Biochemist: Which surface of the target does this binder cover?

Structural biologist: A helical face of acylphosphatase, where lysines and arginine surround a hydrophobic patch. The binder is a nanobody. Structures and outcomes alike are computed, not measured, with every binding verdict based on a computational prediction of the interface.

Biochemist: The target sequence is MKRVRVKIFGRVQGVFFRYNTRKIAERLGVKGWIRNCEDGSVEAVFEGEDKAVDKIIKWCHKGPSLAKVEKVDVEEEIYRGEFKDFRIVY

The starting nanobody is QVQLQESGGGLVQAGGSLRLSCAASGSTGYILTMGWYRQAPGKEREFVAGINLLGGTKYADSVKGRFTISRDNDTVYLQMNSLKPEDTAVYYCAADDDLFDLAPSSMAYWGQGTQVTVSS

A model of the two together, with the target as the first chain:
Amino acid sequence: MKRVRVKIFGRVQGVFFRYNTRKIAERLGVKGWIRNCEDGSVEAVFEGEDKAVDKIIKWCHKGPSLAKVEKVDVEEEIYRGEFKDFRIVY
Amino acid sequence: QVQLQESGGGLVQAGGSLRLSCAASGSTGYILTMGWYRQAPGKEREFVAGINLLGGTKYADSVKGRFTISRDNDTVYLQMNSLKPEDTAVYYCAADDDLFDLAPSSMAYWGQGTQVTVSS
Repeated sequence: MKRVRVKIFGRVQGVFFRYNTRKIAERLGVKGWIRNCEDGSVEAVFEGEDKAVDKIIKWCHKGPSLAKVEKVDVEEEIYRGEFKDFRIVY
Repeated sequence: QVQLQESGGGLVQAGGSLRLSCAASGSTGYILTMGWYRQAPGKEREFVAGINLLGGTKYADSVKGRFTISRDNDTVYLQMNSLKPEDTAVYYCAADDDLFDLAPSSMAYWGQGTQVTVSS
């Protein structure tokens, strides 16, 4: 089990990034949240099994077909088990 | 421990159609991508078509416009139209836990294959 915070930079808003990330998270059993930031980036927190979290981070480096991901900052955090699902936050 | 079972192969005349099916069973929760591959006698196994969890599809150039991949949960289908003798091969279903990599060497699970023979 691990927890990460990611910040995704590039042309990453308005391209279905958050919707597709939730669909993948739900398939993998990854919990947490994802949001659009005012600076044009996307931020997320992922909690789950190590393999599942690693796979959703790999997804974040690619993104949906309309996205152009330029950089992904990944910060490992202490696992807390605090989420019941994966949500889009506004 | 994923098992893949293909069906739908057979003998067909050129210009005809076949529909292949592949059902995944077992521990399928990490399957994010499924695809079809083929191997003709004396040739290397090659990618034919793939589909991922998000509905993204990819086709080999040699089958574009003739073949259609679709997915219903953990079952994948390949509709093969306008078949040519060059399509004769053993067709394999494969599955993996990666969304994007469709290289044969990267696929984690394989079916036993089903023969497709296209006569002139």

I number residues sequentially along each chain, not by an antibody scheme. What does D98S do?

Structural biologist: The binder's Asp98, in CDR3, forms a salt bridge with the target's Lys58. The mutant is disfavored by the calculation. It has no reliable pose, but serine cannot supply the charge, which is the likely cost.

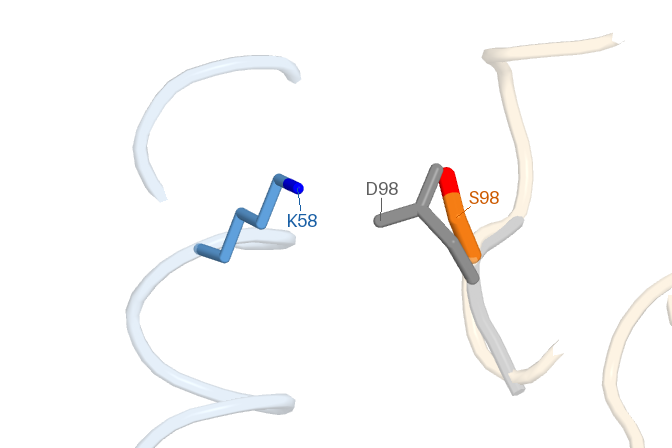
D98S near target Lys58, with the old side chain gray, the new one orange and target residues blue. These views use one predicted model apiece and draw its polar contacts as dashes; the text goes by what most predictions agree on, which may be fewer bonds.

Biochemist: And L32Y with D98N?

Structural biologist: Leu32 in CDR1 rests against target Leu28, and Asp98 pairs with Lys58. Together the substitutions are expected to hurt badly, and the binding mode is uncertain. Lost charge or tyrosine's bulk could be responsible.

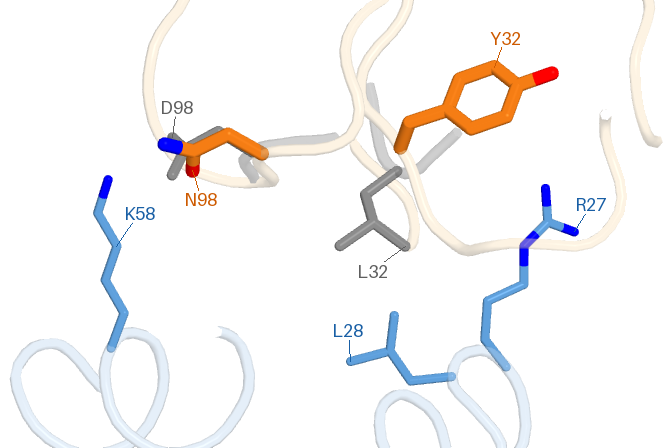
L32Y and D98N laid onto the earlier pose, with target Arg27, Leu28 and Lys58.

Biochemist: What about D97Y?

Structural biologist: Asp97 in CDR3 makes salt bridges to target Lys51 and Lys55, and also leans on Lys55 and shares a backbone hydrogen bond with it. Tyrosine is expected to reduce affinity. The model cannot place this mutant confidently, but a neutral ring presumably suits those lysines less than a carboxylate does.

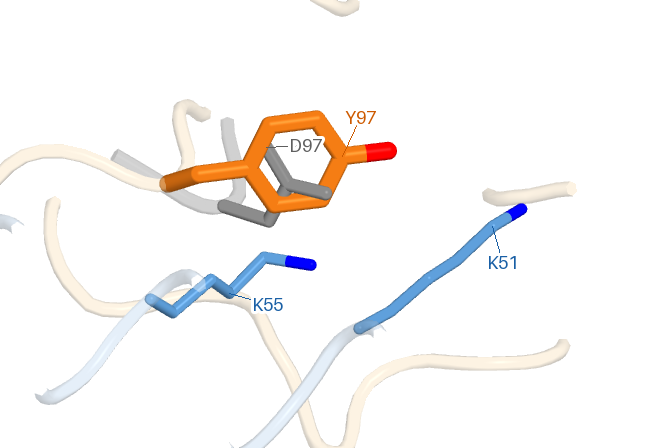
D97Y beside target Lys51 and Lys55.

Biochemist: And further along that loop, F100P?

Structural biologist: Phe100 lies against target Trp59 and Lys62. Proline is predicted to be severely damaging, with no dependable pose. It removes the aromatic surface and restricts the backbone, and either might matter.

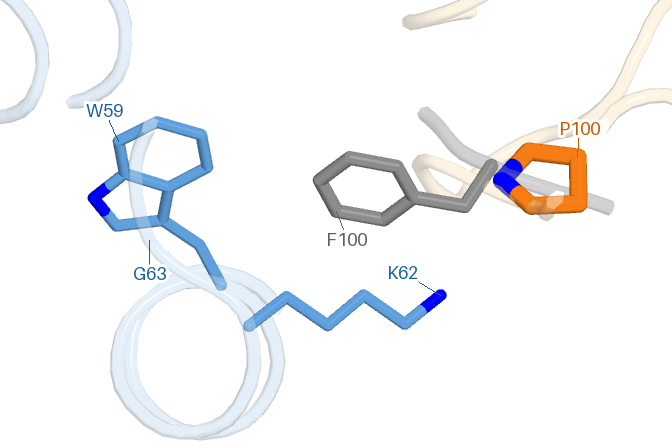
F100P with target Trp59, Lys62 and Gly63.

Biochemist: How does I31G fare?

Structural biologist: Ile31 in CDR1 has a backbone hydrogen bond to target Arg27. Glycine is expected to hurt, and no convincing pose emerges. Since it could in principle keep that bond, I suspect that it loosens the loop.

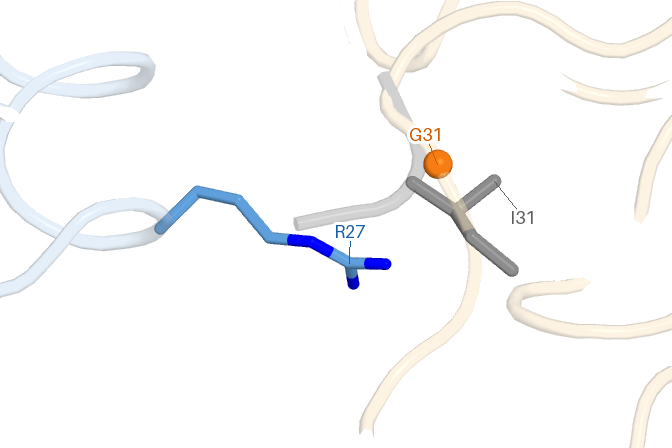
I31G laid onto the earlier pose, beside target Arg27.

Biochemist: And I31V together with A108K?

Structural biologist: Ile31 has that bond to Arg27, while Ala108 in CDR3 has no consistent target contact. The pair is favored by the calculation and becomes the baseline, the best design so far. Val31 keeps the bond, and Lys108 sits near the like charges of target Lys51 and Lys55. Those contacts don't explain the gain, and neither substitution can be credited alone.

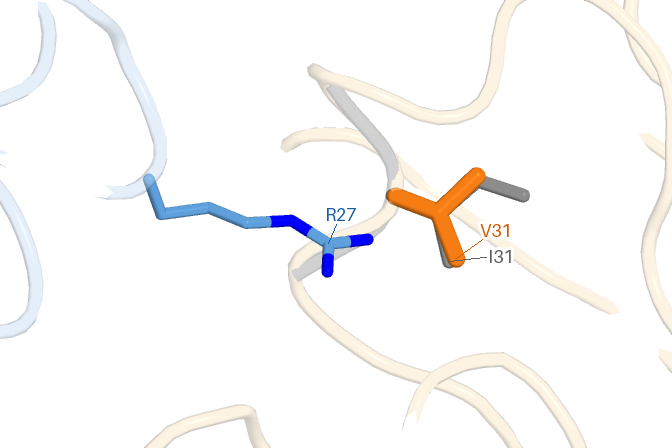
I31V beside target Arg27.

Biochemist: What happens with S106K on that baseline?

Structural biologist: Ser106 in CDR3 makes no lasting contact with the target. Lysine is predicted to be tolerated, with essentially no change, so it isn't carried forward. It finds no steady partner either, which probably explains the indifference.

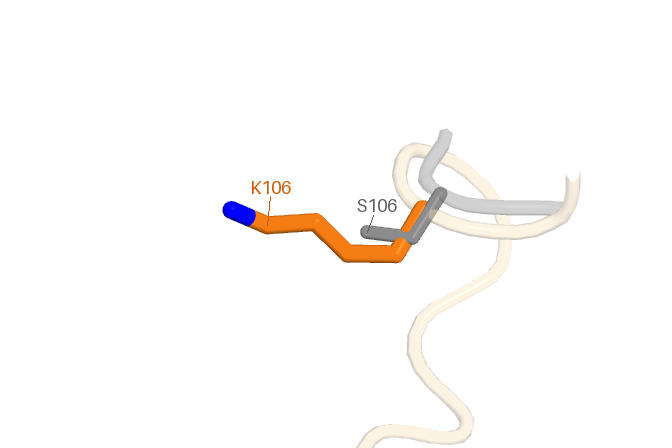
S106K, with no target residue close enough to draw.

Biochemist: And G29K?

Structural biologist: The binder's Gly29, in CDR1, has a backbone hydrogen bond to target Arg27. Lysine is expected to enhance affinity greatly, and this mutant is the new baseline. Lys29 retains the bond, forms a salt bridge with target Glu49, and both lies along target Leu28 and hydrogen-bonds to its backbone. The binder's Leu32 eases away from Leu28. The likely advantage is a long side chain that covers hydrophobic surface and reaches an acid on an otherwise basic face.

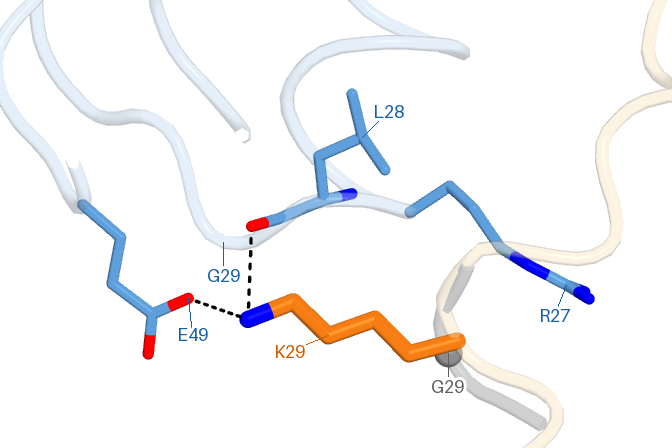
G29K with target Arg27, Leu28, Gly29 and Glu49.

Biochemist: Over in CDR2, what about L53Q with L54T?

Structural biologist: Leu53 touches target Ile24 and Arg27, and Leu54 nestles among Asn20, Lys23, Ile24 and Trp59. The calculation strongly disfavors the pair. Gln53 hydrogen-bonds to Arg27 and still lies against it, but leaves Ile24, while Thr54 loses Lys23. The new bond apparently cannot repay the lost hydrophobic packing.

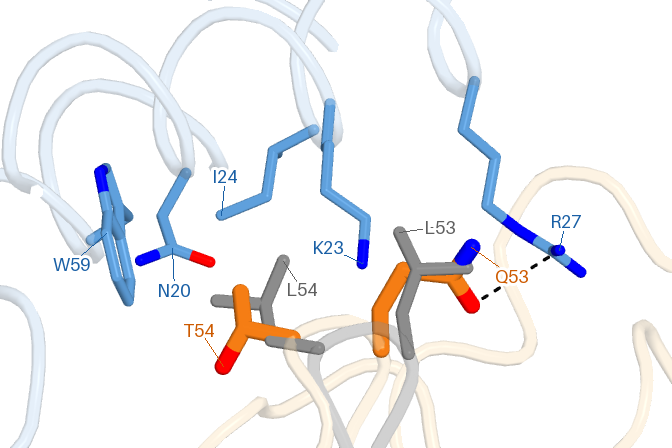
L53Q and L54T with target Asn20, Lys23, Ile24, Arg27 and Trp59.

Biochemist: And L32I with L54I?

Structural biologist: Leu32 now only grazes target Arg27 and Leu28, and Leu54 occupies the site just described. A large drop in affinity is expected. Ile32 remains marginal, and Ile54 loses Lys23. Elsewhere, the binder's Tyr30 loses a hydrogen bond to the backbone of target Ala52, and its Leu99 comes off Ile24. Branching nearer the backbone may shift the fit, though I can't say at which position.

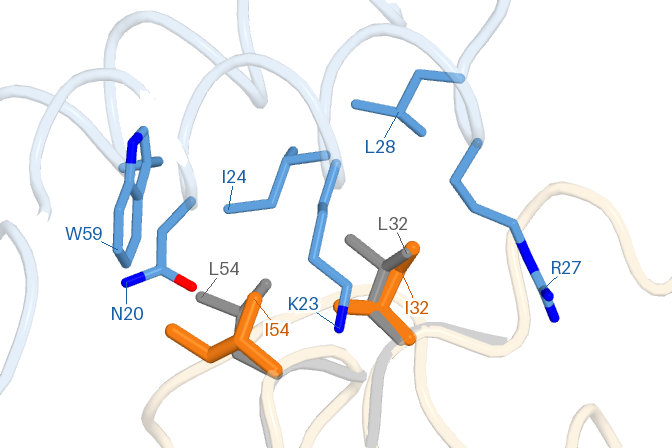
L32I and L54I with target Asn20, Lys23, Ile24, Arg27, Leu28 and Trp59.

Biochemist: How about L53R with F100Y?

Structural biologist: Leu53 covers target Ile24 and Arg27, and Phe100 covers Trp59 and Lys62. This mutant is predicted to be very damaging, and its pose is unreliable. Arg53 would face another arginine and Tyr100 would need room for a hydroxyl, but their effects can't be separated.

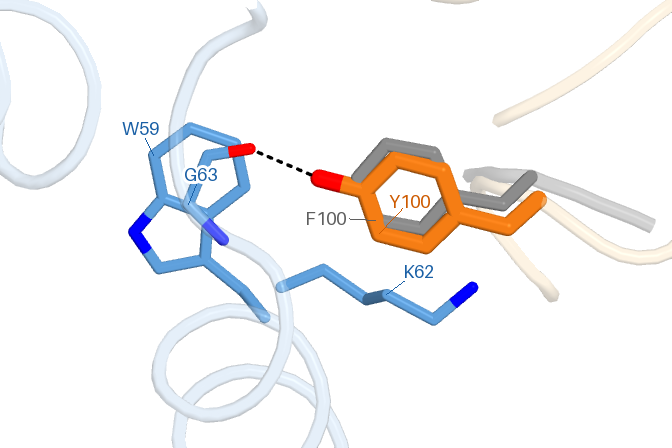
F100Y with target Trp59, Lys62 and Gly63.

Biochemist: What does L54T do alongside L99N?

Structural biologist: Leu54 contacts target Asn20, Lys23, Ile24 and Trp59, and Leu99 in CDR3 shares Ile24 and Trp59. The combination is expected to hurt a great deal. Thr54 gives up Trp59 and trades packing on Lys23 for a backbone hydrogen bond, while Asn99 holds no steady contact.

The rest of the binder adjusts. Asp98 gains bonds to target Lys55 and Lys58, and Phe100 reaches Ile24, but Tyr30 loses its bond to Ala52, Val31 its bond to Arg27, and Asp97 its packing on Lys55. Polar side chains seem to serve the hydrophobic patch poorly.

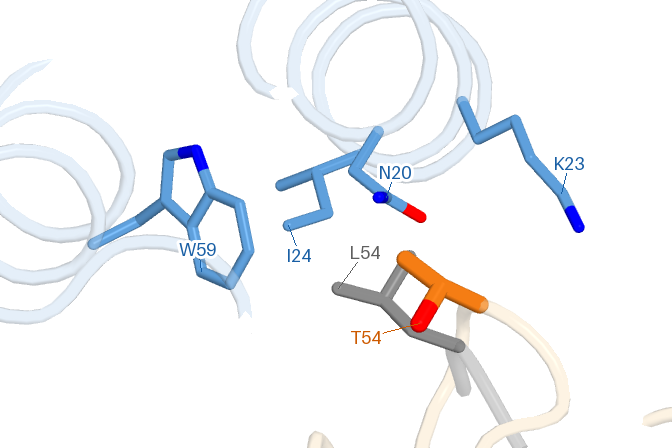
L54T with target Asn20, Lys23, Ile24 and Trp59.

Biochemist: And Y30D with F100W?

Structural biologist: Tyr30 in CDR1 lies on target Leu28, Lys51 and Ala52, with hydrogen bonds to Glu49 and the Ala52 backbone. Phe100 sits on Trp59 and Lys62. The mutant is heavily disfavored by the calculation and lacks a trustworthy pose. Aspartate would remove a ring and put an acid near Glu49, and tryptophan may be too large. Either could account for it.

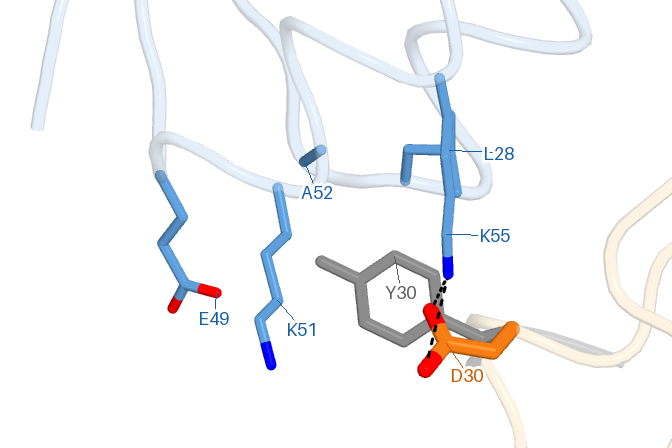
Y30D with target Leu28, Glu49, Lys51, Ala52 and Lys55.

Biochemist: What about L53D alone?

Structural biologist: Leu53 spans target Ile24 and Arg27. Aspartate is expected to reduce affinity sharply. It stays against Arg27 and forms a salt bridge there, but abandons Ile24, and the binder's Lys29 loses its backbone bond to Arg27. As with glutamine, a polar bond seems a poor exchange for covering Ile24.

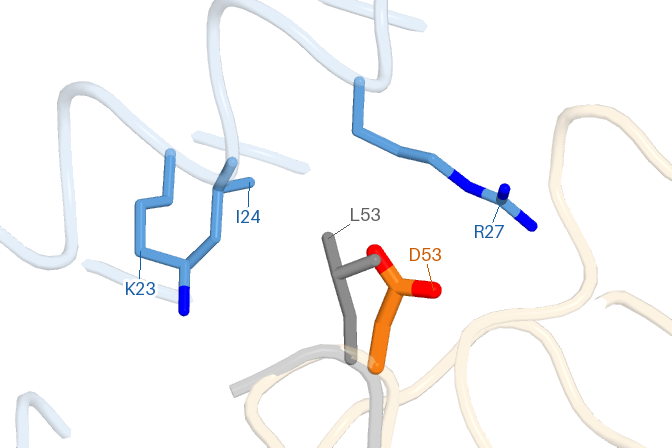
L53D with target Lys23, Ile24 and Arg27.

Biochemist: And T28V with K29V?

Structural biologist: The binder's Thr28 and Lys29 both have backbone hydrogen bonds to target Arg27, and Lys29 also engages Leu28 and Glu49. The pair is predicted to be damaging. Both Arg27 bonds survive and Val29 still touches Leu28, but the salt bridge and the bond to the Leu28 backbone are gone. That loss is the likely cause, although Val28 may contribute.

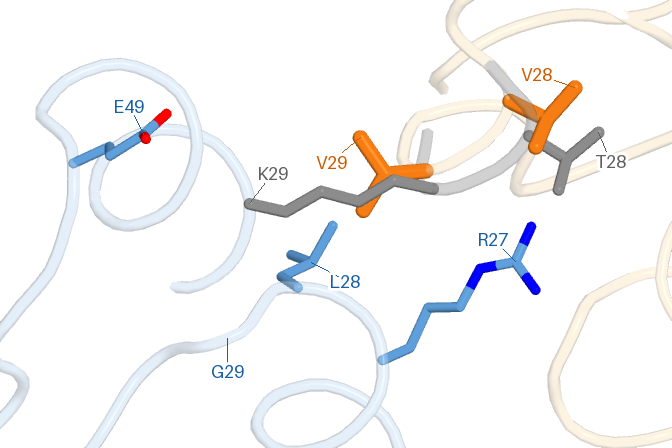
T28V and K29V with target Arg27, Leu28, Gly29 and Glu49.

Biochemist: How does L53I with G56N come out?

Structural biologist: Leu53 rests on target Ile24 and Arg27, while Gly56, also in CDR2, has no stable contact. These substitutions are predicted to be advantageous and are carried forward. Ile53 keeps the same partners, and Asn56 gains none. A subtler fit or a change in loop shape is possible, but the contacts don't reveal the cause or which substitution matters.

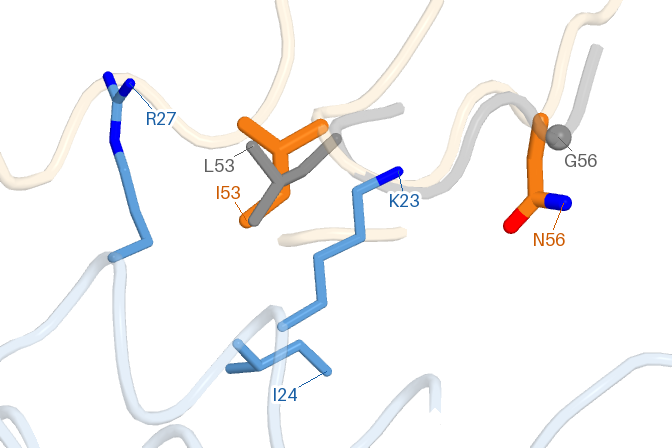
L53I and G56N with target Lys23, Ile24 and Arg27.

Biochemist: Which design is best overall?

Structural biologist: That one, carrying G29K, I31V, L53I, G56N and A108K. It has a confidently modelled interface and is expected to bind far better than the start. Its sequence is QVQLQESGGGLVQAGGSLRLSCAASGSTKYVLTMGWYRQAPGKEREFVAGINILGNTKYADSVKGRFTISRDNDTVYLQMNSLKPEDTAVYYCAADDDLFDLAPSSMKYWGQGTQVTVSS

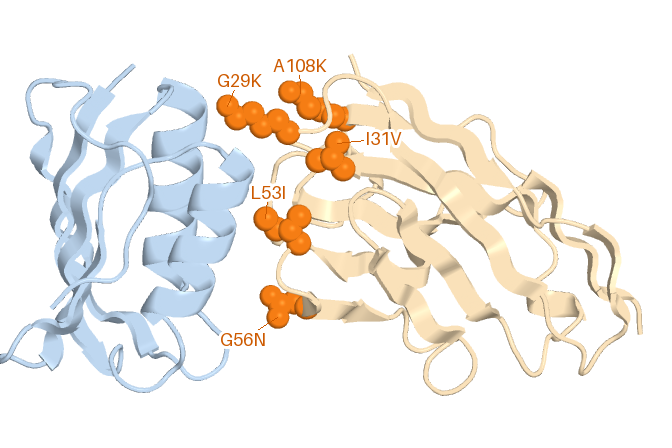
The final complex, with the target pale blue, the binder pale orange and side chains that differ from the start as orange spheres.

Biochemist: So what does this target want from a binder?

Structural biologist: The predictions favor a hydrophobic center with matched charges around it. Binder Ile53, Leu54, Leu99 and Phe100 cover the patch around target Ile24 and Trp59, while Asp97 and Asp98 meet Lys51, Lys55 and Lys58. In CDR1, Lys29 and Tyr30 engage target Leu28 and Glu49, with lysine the clearest single gain. Target Arg27 is held by backbone bonds from binder positions 28, 29 and 31 and a salt bridge from framework Asp74.

The calculations argue against removing the CDR3 acids, putting glycine at 31 or proline at 100, and trading hydrophobic contact at 53 for a polar bond. Replacements at 30, 32, 54 and 99 fare poorly too, but only appear in pairs, so keeping those residues is a more tentative preference.